Mutations in a nanobody designed against thioredoxin

The target is thioredoxin: MVLAITDQTFEEEVLKSTQPVLVDLWAPWCGPCRMVGPIIESLSEKNKGKFKFCKLNVDENQRIASSYNIMSIPTLMFFKDSKVVDMVVGAVPEEALQQKIDSLLS

The starting nanobody, numbered sequentially rather than by an antibody scheme, is: QVQLQESGGGLVQAGGSLRLSCAVSGITISDYDMYWYRQAPGKQRELVAIIFSNGNTFYADSAKGRFTISRDNTKNTVYLQMDNLKPEDTAVYYCNALAGARLYWGQGTQVTVSS

The two are predicted to dock like this:
């Protein structure tokens, strides 16, 4: 399950999370973002209970993207212990993201 | 501060090889996951390869079997060895890393593969 979040819910859902979090930054007009969505859904099922998955529509929620100096979408932000610990830019294969997830769980 | 500088690009015939370098200052590369991306004209920037801090690697399908990411920790430099180059590999190649909650990119190095 991928949780839709906003600028207002980001702190509670991402920064205060006790699990590591992947945040998918997307927008409805973004063609490559459509390829990422199914990948993130798949990862959320495979890593259920170990990793939290969120998505943020940057068209409707511009503060978080601005504060992290996001210059393009899709961008996947990885959070652990209330801090961004990595960013992966662009539509990337599920295998790459799974390897990143595994490195952050170990 | 953290700086990444790519080099080694150029014009090469299809089937040829190039080695790209990413010289890094301001961080110790063995403590970080280091990335190569590329961007062809009119295309989105796409992932090519990762070398994780523990030394494990990942390759995009377009790179598997032809490209090798490596690093030299004594020179604080990341490499991308590109073999059997094809015209579709023509792009600007970038290295990057996230350090101190900030994404750092190099300026890019142009690779042009002629048929």
């Amino acid at each position: 399950m991928v949780l839709a979040i906003t600028d207002q819910t980001f702190e509670e859902e991402v920064l205060k999370s006790t699990q590591p979090v992947l945040v998918d930054l997307w927008a409805p007009w973004c063609g490559p973002c459509r390829m990422v969505g199914p990948i993130i859904e798949s990862l959320s099922e495979k890593n259920k209970g170990k990793f939290k998955f969120c998505k943020l529509n940057v068209d409707e929620n511009q503060r978080i993207a601005s504060s992290y100096n996001i210059m393009s979408i899709p961008t996947l932000m990885f959070f652990k212990d209330s801090k961004v610990v990595d960013m992966v830019v662009g539509a990337v294969p599920e295998e790459a993201l799974q390897q990143k997830i595994d490195s952050l769980l170990s | 501060q953290v700086q990444l500088q790519e080099s080694g690009g150029g014009l090469v015939q299809a089937g040829g090889s190039l080695r790209l370098s990413c010289a890094v200052s301001g961080i110790t590369i063995s403590d970080y996951d280091m990335y190569w991306y590329r961007q062809a004209p009119g295309k989105q920037r796409e992932l090519v390869a990762i070398i994780f801090s523990n030394g494990n690697t990942f390759y995009a399908d377009s790179a598997k079997g032809r490209f090798t990411i490596s690093r030299d920790n004594t020179k604080n430099t990341v490499y991308l060895q590109m073999d059997n180059l094809k015209p579709e590999d023509t792009a600007v190649y970038y290295c990057n890393a996230l350090a101190g909650a900030r994404l750092y990119w190099g300026q890019g190095t142009q690779v042009t593969v002629s048929s």

All structures and binding outcomes described here are computed, not measured.

(1) The predicted effect of D33Y with Y35R, both in CDR1, is strongly detrimental to binding. In the starting binder, Asp33 forms a salt bridge with target Lys100, despite lying near the like-charged Asp86. Binder Tyr35 hydrogen-bonds to Asp86 and rests against it and Val88. The mutant has no reliable pose, and the two mutations cannot be judged separately.

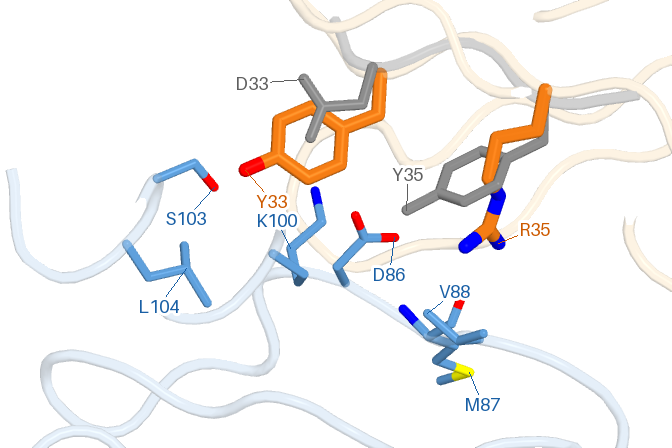
D33Y and Y35R, overlaid on the starting pose near target Asp86, Val88 and Lys100, with old side chains gray, new ones orange and target residues blue. The close-ups each come from a single predicted structure, whose polar contacts are dashed; the text follows the consensus of the predictions, so the two can differ.

(2) The D33N mutant is predicted to bind much worse, and no dependable complex emerges. Asparagine keeps roughly the shape of aspartate but lacks its charge. The salt bridge to target Lys100 therefore appears to be worth more than any relief from repulsion by Asp86.

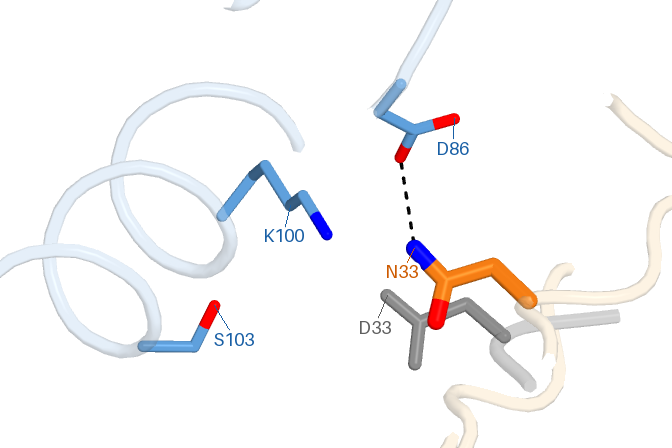
D33N with target Asp86, Lys100 and Ser103.

(3) With T57L in CDR2, predicted binding improves. Threonine and leucine alike only graze target Gln99, so the contacts do not explain the gain. This mutant becomes the running best.

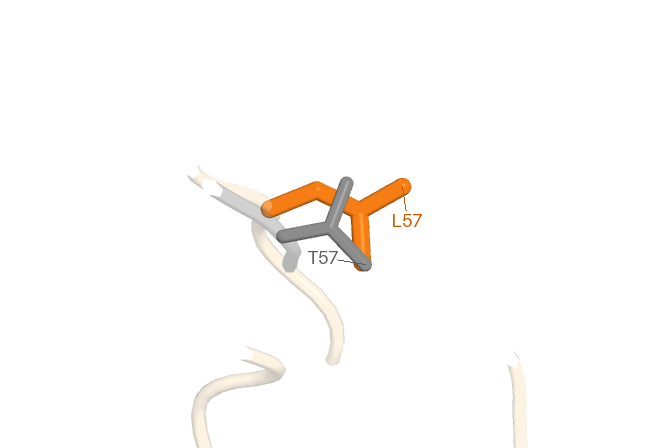
T57L, with no target residue close enough to be drawn.

(4) For this binder, F52K in CDR2 with A101V in CDR3 is expected to hinder binding severely. In the running best, Phe52 lies against target Gln99, Lys100 and Ser103, while Ala101 just brushes Val84. The mutant cannot be placed with confidence. Replacing an aromatic ring with a positive charge beside Lys100 is plausibly costly, but this pair does not isolate that effect.

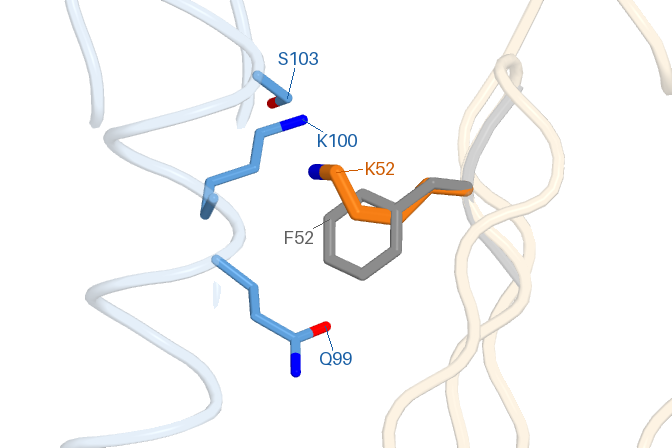
F52K, overlaid on the earlier pose, with target Gln99, Lys100 and Ser103.

(5) L98E in CDR3 makes the binder adhere far less tightly in the model, leaving its pose uncertain. Binder Leu98 sits against Val85, Asp86 and Met87 on a target strand. Glutamate probably suits this patch poorly because it brings a negative charge to nonpolar side chains and the already acidic Asp86.

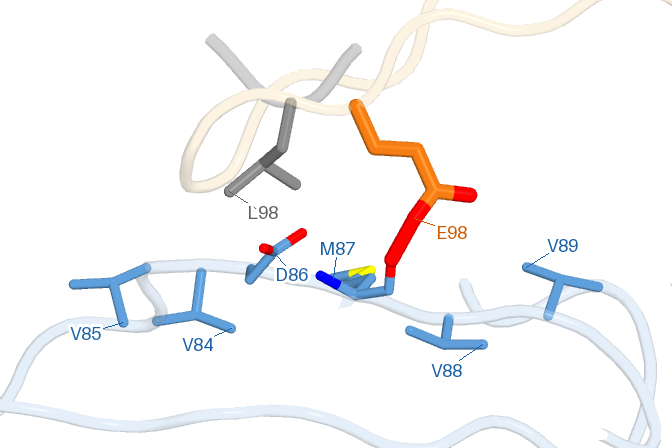
L98E with the target strand from Val84 to Val89.

(6) As far as predicted binding goes, F58Y in CDR2 is highly detrimental. Binder Phe58 covers target Pro93 and the helix residues Glu95, Ala96 and Gln99. Tyrosine adds only a hydroxyl, yet no trustworthy pose results. The site may lack room or a hydrogen-bonding partner for that group.

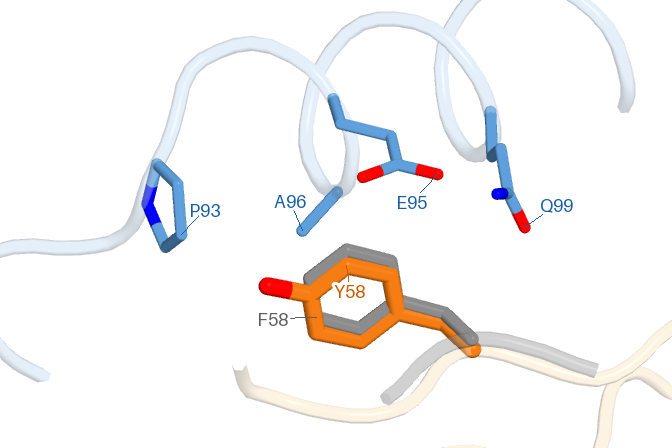
F58Y with target Pro93, Glu95, Ala96 and Gln99.

(7) The computed effect of D33N, now in the binder carrying Leu57, is strongly unfavorable. As before, the mutation removes the charge that pairs with target Lys100, and the complex is unresolved. Leu57 does not compensate.

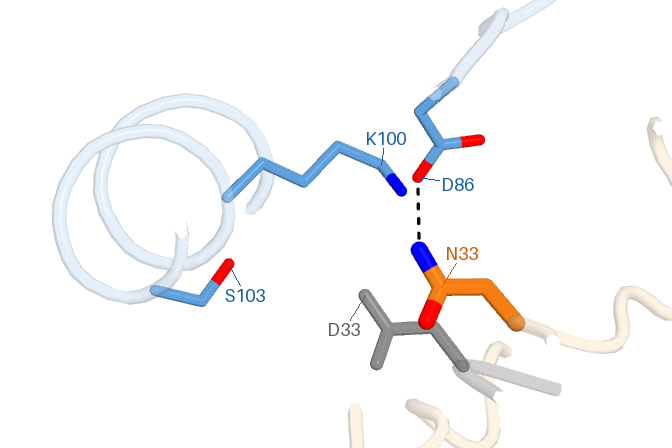
D33N in the Leu57 binder, with target Asp86, Lys100 and Ser103.

(8) The D33G mutant is predicted to bind much worse and has no well-defined pose. Glycine removes both the repulsion from target Asp86 and the salt bridge to Lys100. Since large, similar-sized and minimal replacements all fare badly, the negative charge is the likely requirement at binder position 33.

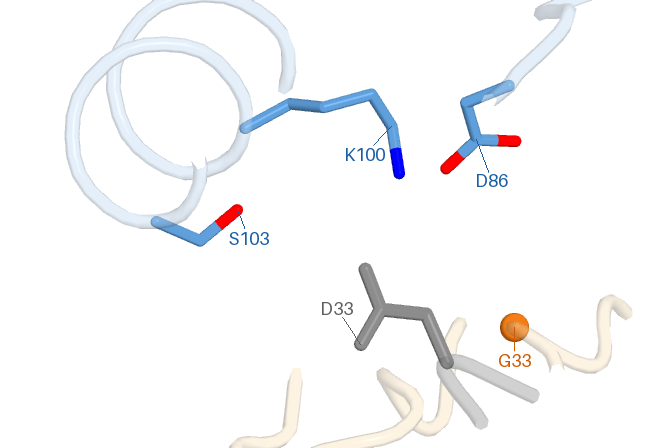
D33G with target Asp86, Lys100 and Ser103.

(9) With Y35F, modelled binding deteriorates sharply, and no convincing pose is found. Phenylalanine retains the ring that lies against target Asp86 and Val88 but lacks the hydroxyl that hydrogen-bonds to Asp86. This suggests that binder position 35 needs a polar group as well as packing surface.

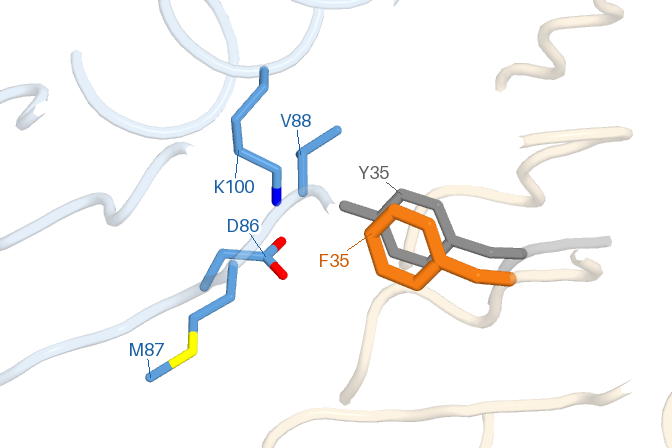
Y35F with target Asp86, Met87, Val88 and Lys100.

(10) A101V on its own is predicted to hinder binding severely, with no reliable placement on the target. Binder Ala101 makes only marginal contact with target Val84, which does little to explain so large a loss. Branched valine may crowd the site or alter the CDR3 loop. Because this mutation is damaging alone, mutant 4 gives no separate verdict on F52K.

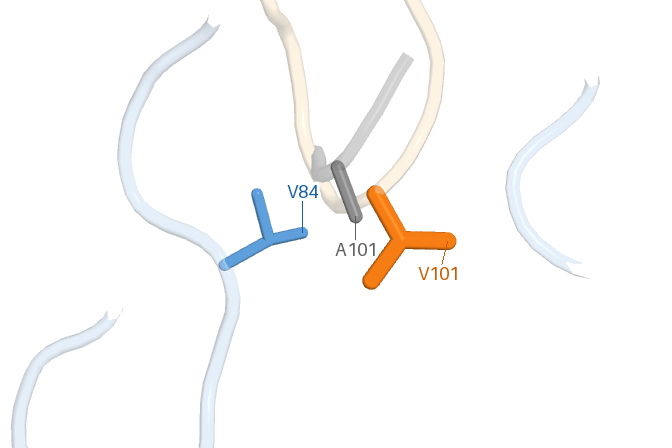
A101V with target Val84.

(11) L98F makes the binder hold the target far more tightly in the prediction. Phenylalanine keeps the leucine's contacts with target Val85, Asp86 and Met87 and also reaches Val84. Elsewhere, binder Tyr35 no longer packs against Asp86, nor Phe58 against Gln99. Broader nonpolar coverage of the strand apparently outweighs these losses. The running best now carries T57L and L98F.

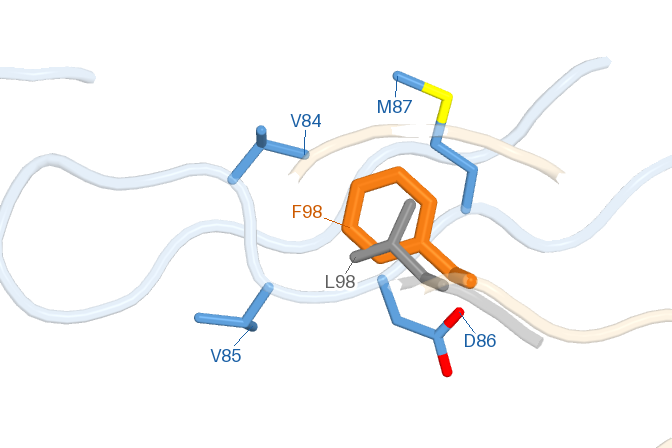
L98F with target Val84, Val85, Asp86 and Met87.

(12) For predicted binding, I50V with the reversion L57T, both in CDR2, is highly detrimental. Binder Ile50 lightly touches target Ala96, whereas the shorter valine makes no consistent target contact. Position 57 skims Gln99 with either residue. The reversion undoes an earlier gain, but these small contact changes neither explain the size of the loss nor divide it between the mutations.

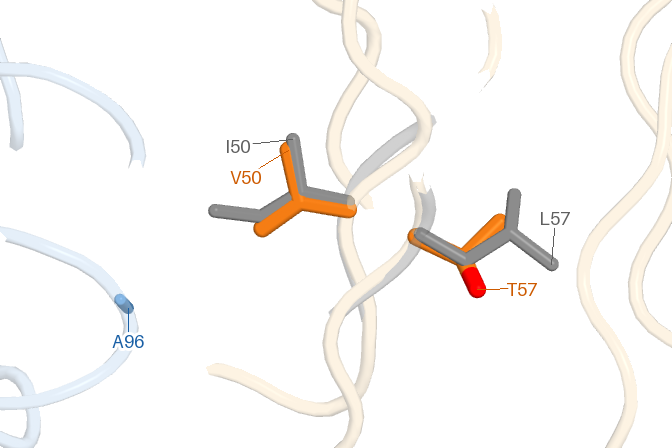
I50V and L57T with target Ala96.

(13) The predicted effect of L57T with F98W is strongly unfavorable. Binder position 57 keeps its faint contact with target Gln99. Trp98 packs against the same stretch as Phe98, target Val84 to Met87, and adds a hydrogen bond to the Val84 backbone. The contacts offer no clear cause, and either mutation could contribute.

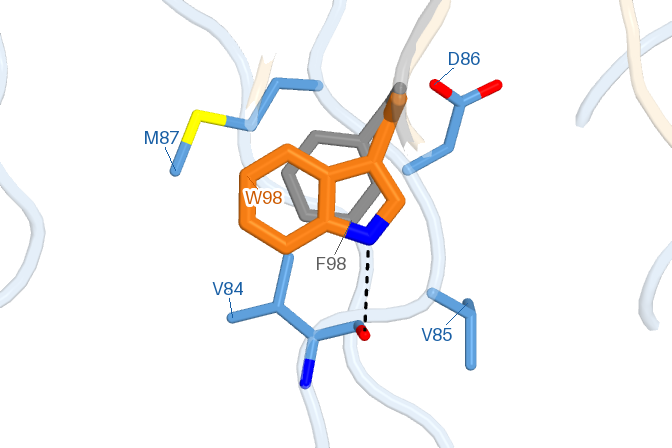
F98W in the mutant also carrying L57T, with target Val84 to Met87.

(14) The F98W mutant, with Leu57 retained, is predicted to bind much worse. Tryptophan again covers target Val84 to Met87 and hydrogen-bonds to the Val84 backbone, so an extra bond does not guarantee a better design. Its larger ring system may fit the patch less comfortably than phenylalanine, although the contacts do not show this.

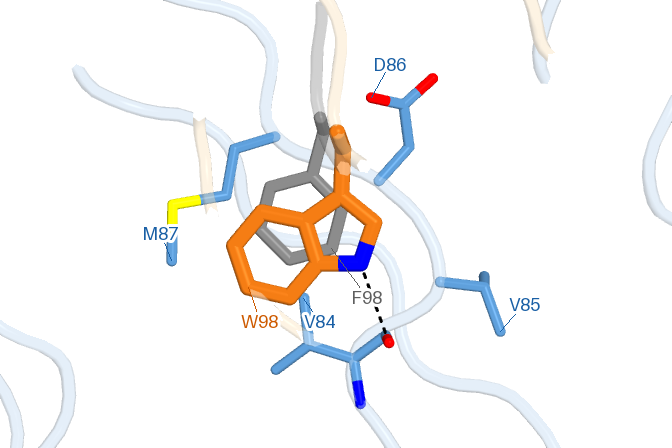
F98W alone, with target Val84 to Met87.

(15) With Y35H in CDR1 and N54K in CDR2, predicted binding improves. Binder Tyr35 hydrogen-bonds to target Asp86 and packs against Val88, whereas His35 instead hydrogen-bonds to and packs against Lys100. Asn54 has no persistent target contact, but Lys54 hydrogen-bonds to the terminal Ser106. Binder Asn56 and the Leu57 backbone also gain hydrogen bonds to target Gln99. This polar network around the helix may account for the gain, though neither mutation can be credited alone. Both join the running best.

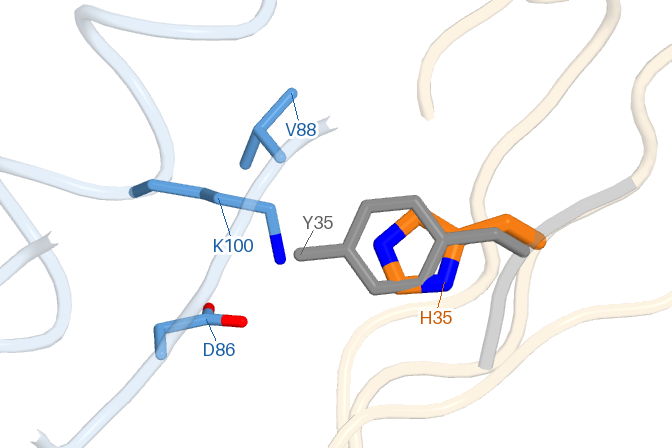
Y35H with target Asp86, Val88 and Lys100.

(16) For this binder, F98T is expected to hinder binding severely. Threonine trades the ring's packing across target Val84 to Met87 for a hydrogen bond to Asp86. Other contacts shift as well. Binder Leu47 meets target Pro93, Ala101 packs against Val84, and Gly100 forms a backbone hydrogen bond with Val85. Meanwhile, binder His35 and Tyr37 lose their packing against Lys100 and Val89, respectively, and Leu57 loses its bond to Gln99. A small polar residue seems unable to replace the nonpolar cover at position 98.

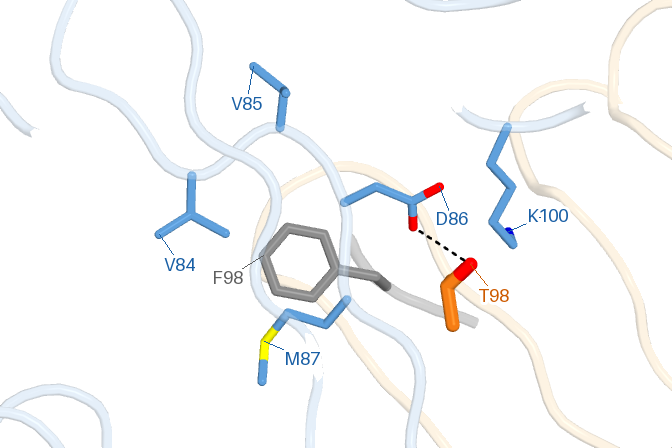
F98T with target Val84 to Met87 and Lys100.

The best design overall is mutant 15, which carries Y35H, N54K, T57L and L98F. It has a confidently modelled interface and is predicted to bind far better than the starting nanobody.

Its sequence is: QVQLQESGGGLVQAGGSLRLSCAVSGITISDYDMHWYRQAPGKQRELVAIIFSKGNLFYADSAKGRFTISRDNTKNTVYLQMDNLKPEDTAVYYCNAFAGARLYWGQGTQVTVSS

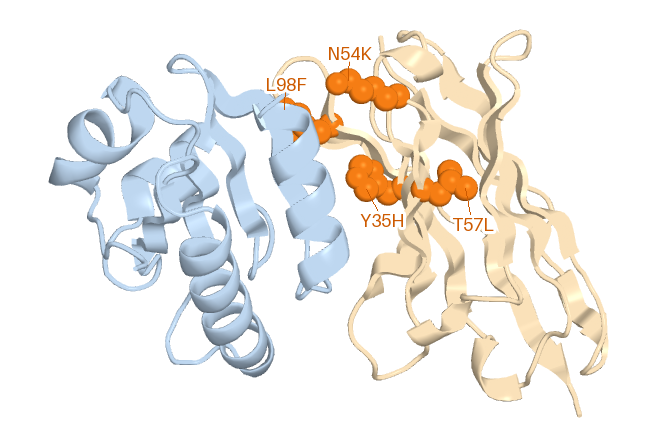
The final complex, with the target pale blue, the binder pale orange and the side chains that differ from the start as orange spheres.

The predictions favor a binder that covers the target's Val84 to Val89 strand with nonpolar side chains and meets the neighboring helix with both rings and polar groups. On the strand, binder position 98 does best with phenylalanine. Leucine is workable, while glutamate, threonine and tryptophan are disfavored. Binder Leu103 packs against target Met87, and Tyr37 and Trp105 against Val89, with Tyr37 also bonding to its backbone. Binder Leu47 and Gln44 contact target Val92 and Pro32, respectively. These five binder positions are untested by mutation.

At the helix, the predictions favor binder Asp33 for its salt bridge to target Lys100, even with Asp86 nearby. Position 35 appears to need a hydrogen-bonding ring, either tyrosine or, together with Lys54, histidine. Phe58 is preferred to tyrosine over target Pro93, Glu95 and Ala96. Phe52 packs against Gln99 and Lys100, though its importance is not isolated, and Lys54, Asn56 and the Leu57 backbone supply hydrogen bonds to Ser106 and Gln99. Even lightly contacting positions matter, with leucine favored at 57 and alanine at 101. The changes to avoid are neutralizing Asp33, making position 35 wholly nonpolar, replacing Ala101 with valine, and giving up the Phe98 ring for an extra hydrogen bond.